# Editing a minibinder against ThiS

ThiS is a small bacterial sulfur carrier protein used in thiamine biosynthesis. The site in question is a hydrophobic patch of β-sheet with a methionine-bearing tail beside it and charged residues around its rim.

Target sequence: MKIKLNGSEIEVSENISVLELMRMKEFDPGKYVAIVNDDVVPRSKISEITLKKGDEVEIITMMGGG

Starting binder, 86 residues: MRILRIYYSERSRRLYIELDDGSFLVFDVDKGELTAYDNPEPGQVITVRKISDNIVRISMNGKSVDLDLKNKEDLDVEEIIRILNQ

A model of the two together, with the target as the first chain:
């Protein structure tokens, strides 16, 4: 299925979780947060929230590099 | 209640404040609007205000710190968080 990640369309497996997407793209969940369709995904929920076709995902890092 | 991390999206110009209970506050810099996610209580004790187009003031525990979003690399964000959590 196709989703938009940080403004670019990509192909991913159906029912991919936010955590799986972060791992596949090498975004360390300890340093990055995911926003799905303008909704922030709490760190405790990234393994249980799954993406749908056409979802818009933004993955951003913490300020200060920490 | 403690602030754990602060994130900023230049694309959306939104500031995300992660709290120790896993909840978030989200501040839209252009609209000057603060929204609480999952738990409204943090929005009652933490204030966020737009000072100018690229300067945001965060206040907690009687302390205030200004974030200069155009010079993020010069910010000591860990120190800012430590001050606000005192």
């Amino acid at each position: 299925m196709k989703i938009k990640l940080n403004g670019s369309e990509i192909e991913v497996s159906e029912n991919i979780s936010v955590l799986e997407l972060m791992r596949m793209k090498e975004f360390d969940p300890g340093k990055y947060v995911a926003i799905v369709n303008d909704d922030v995904v709490p760190r405790s929920k990234i393994s249980e929230i799954t993406l749908k076709k056409g979802d818009e995902v933004e993955i951003i890092t913490m300020m200060g590099g920490g | 209640m403690r602030i754990l991390r602060i994130y900023y999206s230049e694309r959306s110009r939104r500031l995300y404040i992660e709290l120790d209970d896993g909840s978030f506050l989200v501040f839209d810099v252009d609209k000057g609007e603060l929204t609480a996610y999952d738990n409204p209580e943090p929005g009652q004790v933490i204030t966020v205000r737009k000072i100018s187009d690229n300067i945001v003031r965060i206040s907690m525990n009687g302390k205030s710190v200004d974030l200069d979003l155009k010079n993020k690399e010069d910010l000591d964000v860990e120190e800012i968080i430590r001050i606000l959590n005192q």

The binder's first strand lies along target residues I60 to M63, while its neighboring strands cover target V33, I35 and V40. All structures and binding outcomes here are computed, not measured.

Each mutant is made from the best design so far, the incumbent. Its edits carry forward only if it is predicted to bind better.

## R5→N and F24→H

Is this mutant better, worse or tied?

Prediction: Worse. Binder R5 rests against target M62, and binder F24 covers target V33 and V40. Their smaller, polar replacements only graze the surface. Lost hydrophobic packing is a likely cause, though the two edits cannot be judged separately.

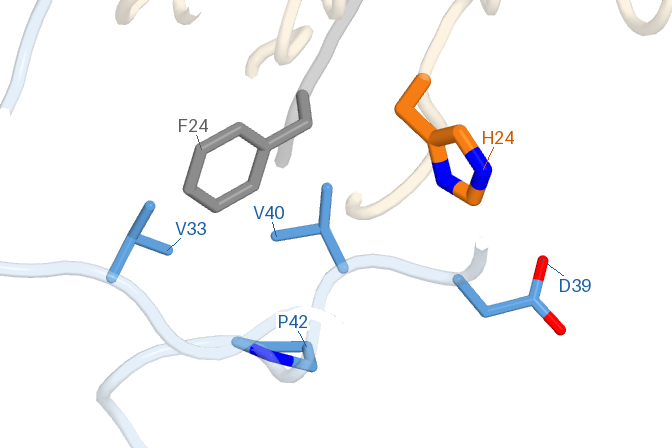
F24→H near target V33, D39, V40 and P42, with the old side chain gray, the new one orange and target residues blue. Throughout, dashed lines are the polar contacts of just the one model drawn; some don't hold up in repeat predictions, and the text doesn't count them.

## S9→W

Does S9→W cost any binding?

Prediction: Yes, a great deal. Binder S9, on the first strand, hydrogen-bonds to target E58. With tryptophan there, the binder cannot be placed reliably on ThiS, which suggests that the large ring does not fit.

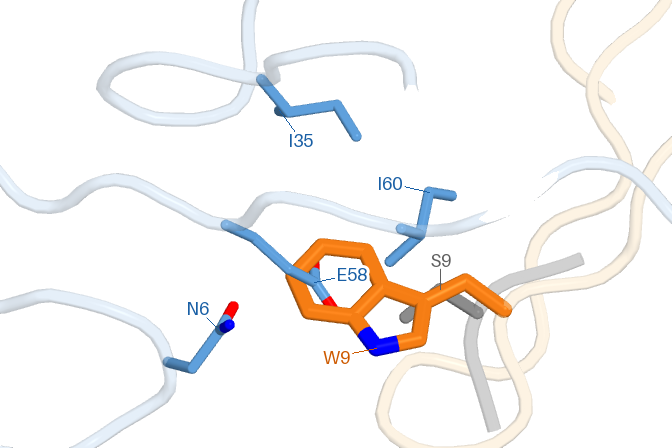
S9→W, overlaid on the earlier design's pose, near target N6, I35, E58 and I60.

## Y7→E and L69→H

Following these edits, how does the binder compare with the incumbent?

Prediction: It binds far worse. Binder Y7 sits on target V33, I60, T61 and M62 and hydrogen-bonds to target R43, while the binder's loop residue L69 only brushes target M63. The mutant has no dependable binding pose. Burying a charge in that hydrophobic patch is the likelier problem, but L69→H may contribute.

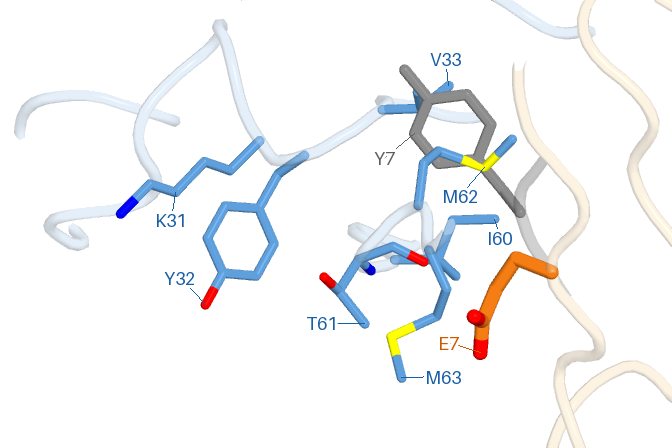
Y7→E among target Y32, V33, I60, T61 and M62.

## E18→Y

Better, worse or tie: which describes E18→Y?

Prediction: Much worse. Binder E18, on the second strand, forms a salt bridge with target R43. Tyrosine is bulkier and lacks the complementary charge, which may be why no convincing complex emerges.

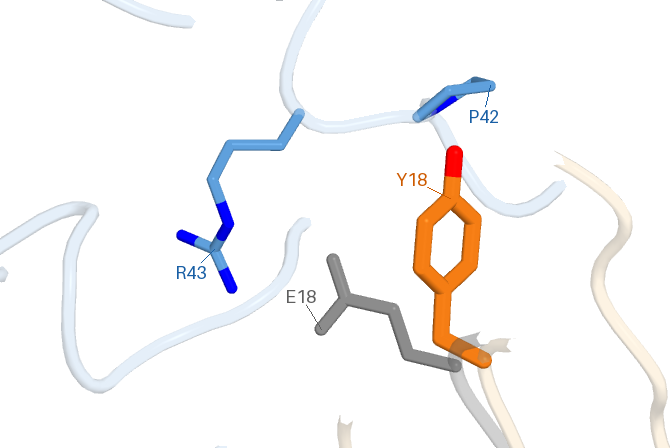
E18→Y, overlaid on the earlier design's pose, beside target P42 and R43.

## Y7→F and Y8→M

Is any binding lost with this pair?

Prediction: No, binding holds about level. Binder F7 gives up the hydrogen bond to target R43 but keeps the ring's packing and adds target Y32. Binder M8 touches target M63, as Y8 does. The hydroxyl at position 7 looks dispensable, but a tie leaves the incumbent in place.

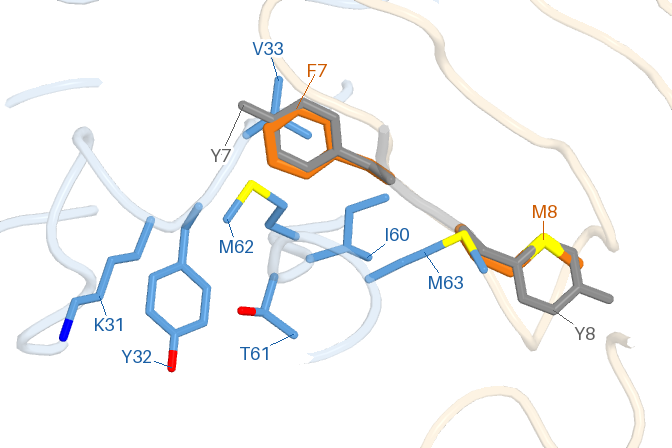
Y7→F and Y8→M with target Y32, V33, I60, M62 and M63.

## Y8→F and P42→A

How does this mutant measure up to the incumbent?

Prediction: It binds better. Binder position 8 lies against target M63 with either ring, and binder position 42, in a helix, makes no lasting target contact before or after. Elsewhere, binder Y37 loses its hydrogen bond to target D39 and its packing against target V40. The contacts do not explain the gain. Both edits carry forward.

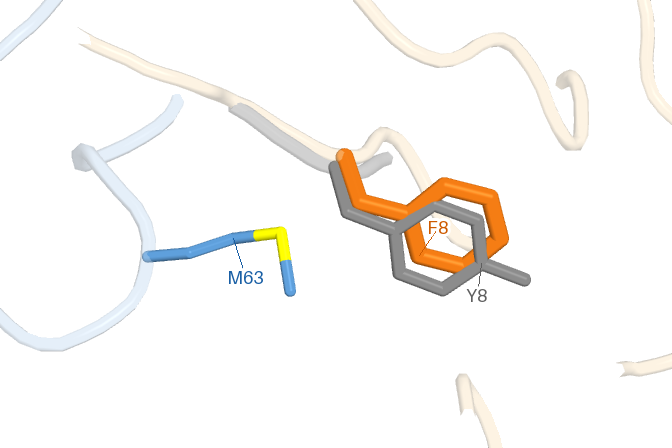
Y8→F beside target M63.

## Y37→K

Does Y37→K come out better, worse or tied?

Prediction: Far better. On the binder's fourth strand, both Y37 and K37 only skim target D39, so direct contacts leave the gain unexplained. Plausibly, lysine's positive charge suits the acidic rim formed by target D38 and D39, since charges attract without touching. K37 joins the incumbent.

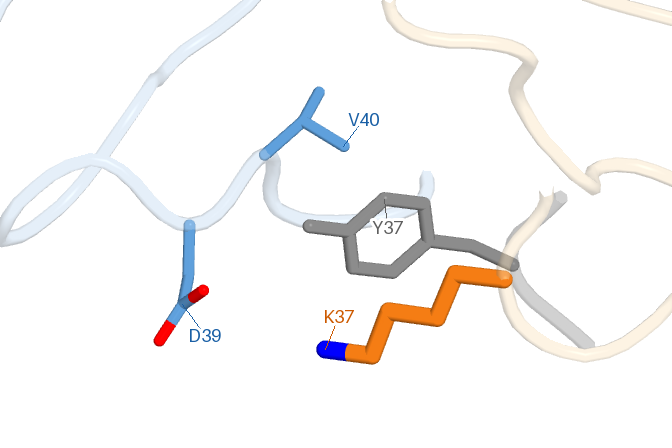
Y37→K near target D39 and V40.

## Y7→L and Y16→H

Do these edits cost any binding?

Prediction: Yes, much is lost. Binder L7 keeps target V33 and M62 but loses Y32, I60, T61 and the hydrogen bond to R43. On the binder's second strand, H16 still meets target I35 and V40 but no longer I60. The salt bridge from binder E18 to target R43 also disappears. The smaller side chains seem to cover the patch too thinly.

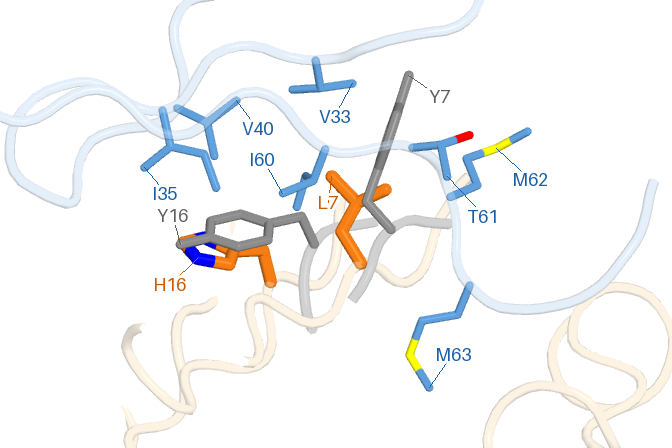
Y7→L and Y16→H with target V33, I35, V40, I60 and M62.

## S9→T and L15→G

With both edits made, where does the binder stand?

Prediction: It binds far worse than the incumbent. Binder T9 leans on target E58 and I60 but lacks serine's hydrogen bond to E58. Binder G15 loses leucine's faint contact with target M63. Glycine may also loosen the second strand, so either edit could be responsible.

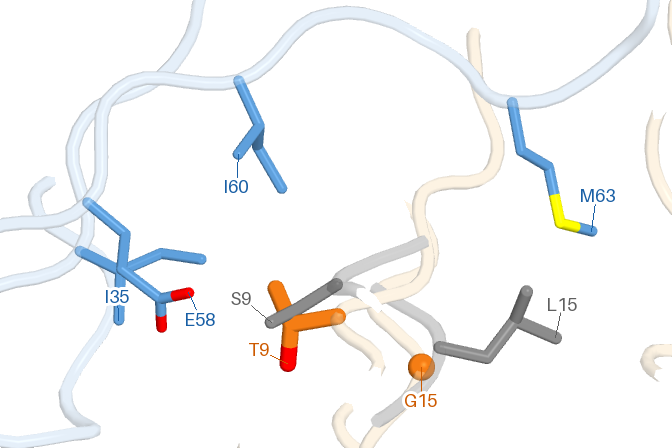
S9→T and L15→G near target I35, E58, I60 and M63.

## R11→H and Y16→W

Is this pair a gain, a loss or a tie?

Prediction: A large loss. The binder's loop residue R11 forms a salt bridge with target E58, whereas H11 lies against target N6 and G7. Binder W16 retains tyrosine's contacts with target I35, V40 and I60, but binder Y7 loses its bond to target R43, and binder F24 leaves target V33. New hydrogen bonds elsewhere apparently cannot offset the missing charge, the added bulk, or both.

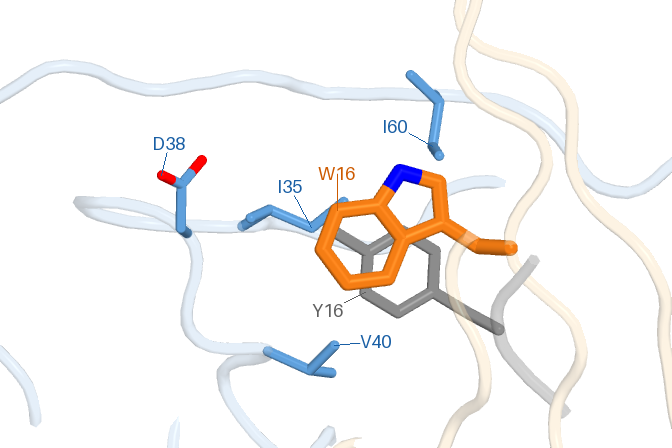
Y16→W among target I35, D38, V40 and I60.

## I6→L and Y7→F

Does binding suffer with these first-strand edits?

Prediction: No, it improves. Binder L6 preserves both the packing and the backbone-to-backbone hydrogen bond with target M63. Binder F7 keeps all of tyrosine's packing partners, shedding only the bond to target R43. A more hydrophobic ring may suit the patch, or leucine may fit better; the contacts do not say which. Both edits are kept.

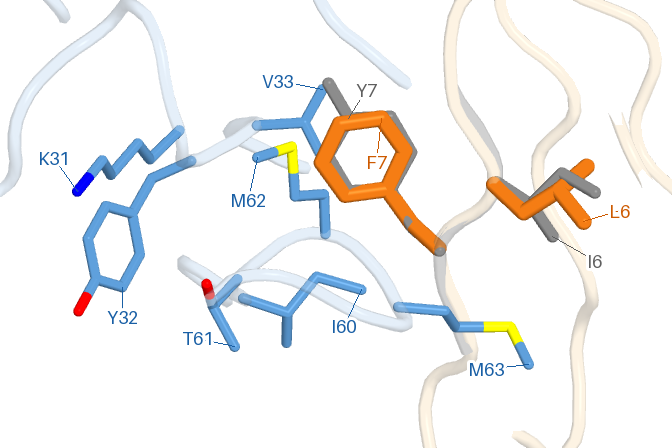
I6→L and Y7→F with target Y32, V33, I60, M62 and M63.

## F7→S and D38→I

After these edits, how does the binder compare?

Prediction: It binds far worse than the incumbent. Of the target residues under binder F7, serine reaches only I60. The binder's new loop residue I38 settles against target P42, which the aspartate hardly reaches, but that seems a poor trade for the central ring.

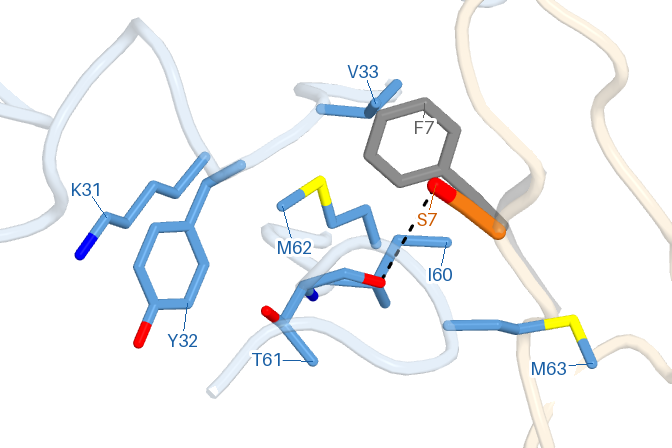
F7→S among target Y32, V33, I60, T61 and M62.

## F7→I and V26→E

Which tag fits this mutant: better, worse or tie?

Prediction: Worse, by a wide margin. Binder I7 holds target V33 and I60 but loses Y32, T61 and M62. On the binder's third strand, V26 grazes target V40, while E26 brings a negative charge close to target D39. Reduced packing and repulsion could both contribute.

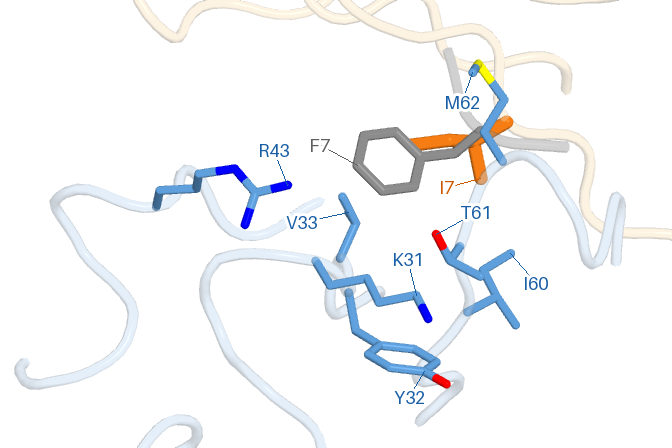
F7→I among target Y32, V33, R43, I60 and M62.

## R5→K and L15→R

Is there a binding penalty for these edits?

Prediction: Yes, a heavy one. Binder K5 keeps arginine's charge but not its packing against target M62, and binder R15 loses leucine's light touch on target M63. Binder L6 and K72 also let go of M63, breaking L6's backbone hydrogen bond. Together the edits appear to loosen the grip on the target's tail.

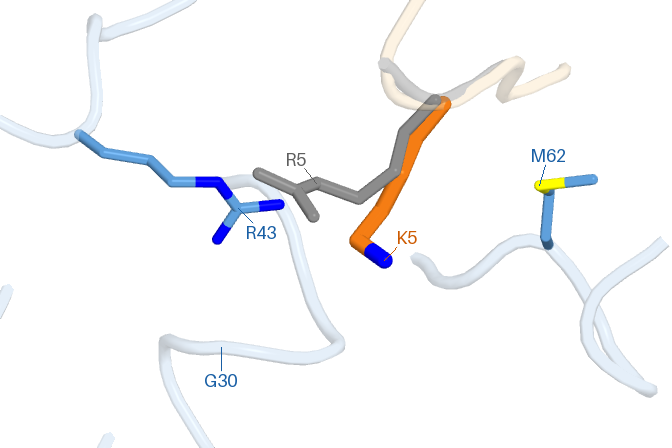
R5→K near target G30, R43 and M62.

## L15→P

Following L15→P, how does the binder fare against the incumbent?

Prediction: It binds far worse. Only a marginal contact with target M63 disappears, too little to explain the drop. Proline lacks the backbone NH that strands use to pair, so it probably distorts the binder's own sheet.

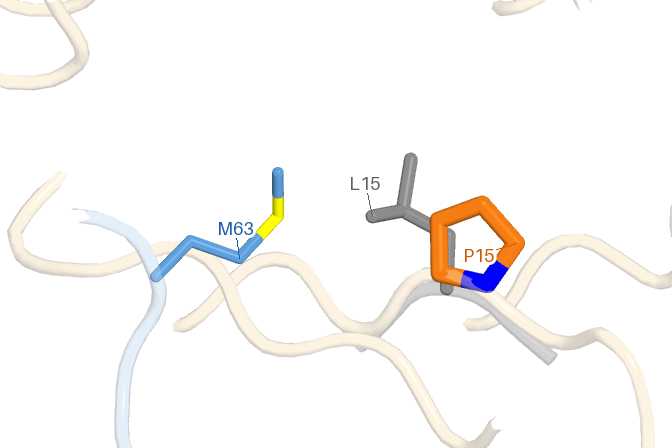
L15→P near target M63.

## F8→V

Is F8→V better, worse or level?

Prediction: Worse. Binder F8 and V8 both touch target M63, so no partner is lost. The smaller valine may simply offer the methionine less surface than an aromatic ring does.

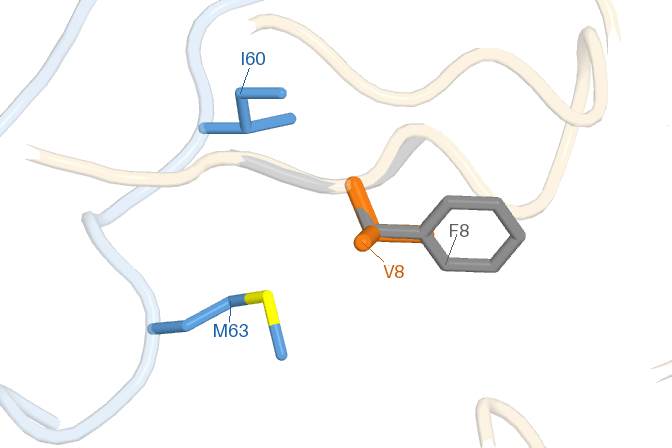
F8→V beside target I60 and M63.

## R5→G and F7→Y

Does this pair give up any binding?

Prediction: Yes, binding is lost. Binder G5 scarcely reaches target M62, where arginine packs. Binder Y7 regains the hydrogen bond to target R43 but drops target Y32. Since tyrosine serves in earlier incumbents, glycine is the stronger suspect, though neither edit is tested alone.

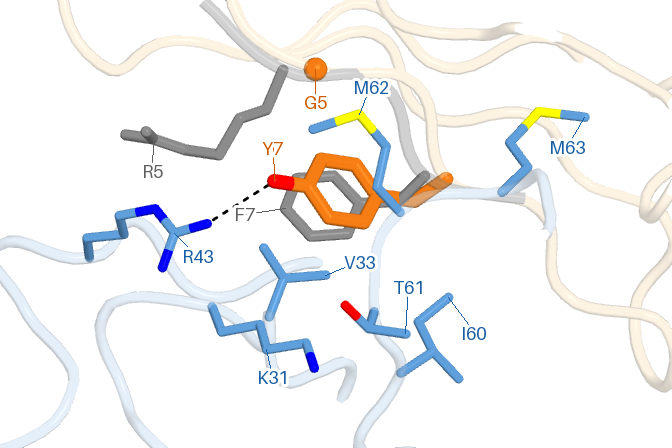
R5→G and F7→Y with target V33, R43, I60, T61 and M62.

## The final design

The best design carries I6→L, Y7→F, Y8→F, Y37→K and P42→A. It is predicted to bind far better than the start, with a confidently modelled interface.

Final sequence: MRILRLFFSERSRRLYIELDDGSFLVFDVDKGELTAKDNPEAGQVITVRKISDNIVRISMNGKSVDLDLKNKEDLDVEEIIRILNQ

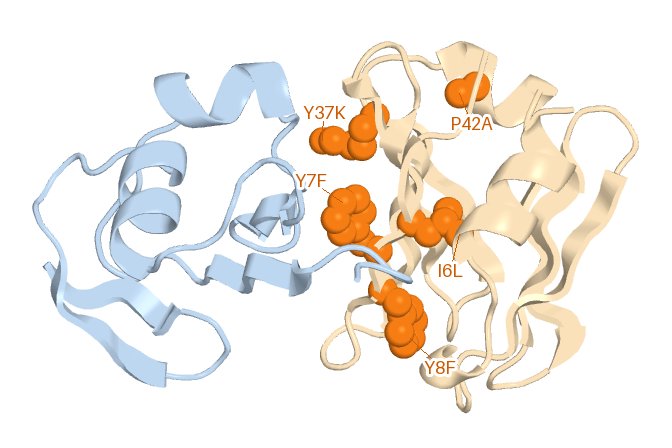
The final complex, with ThiS pale blue, the binder pale orange and side chains that differ from the start as orange spheres.

## What ThiS wants from a binder

The predictions favor a hydrophobic first strand centered on an aromatic ring at binder position 7, spanning target Y32, V33, I60, T61 and M62. Phenylalanine and tyrosine both serve, while every mutant with a nonaromatic residue there fares far worse, although each has a second edit. Alongside, binder L6 and F8 hold target M63, and binder R5 lies against target M62. The binder's Y16 and F24 rings cover the rest of the patch.

At the rim, the predictions favor complementary charges. In the final model, binder R11 pairs with target D38 and E58, binder R14 with target D38, binder K37 with target D39, and binder E18 with target R43. Binder position 9 appears to need a small hydrogen-bonding side chain, with serine the best of those tried.

The predictions argue against bulk at binder position 9, shrinking the aromatic side chains, removing salt bridges and placing an acid near target D39. They also favor keeping binder L15, which hardly meets ThiS but probably supports the sheet that does.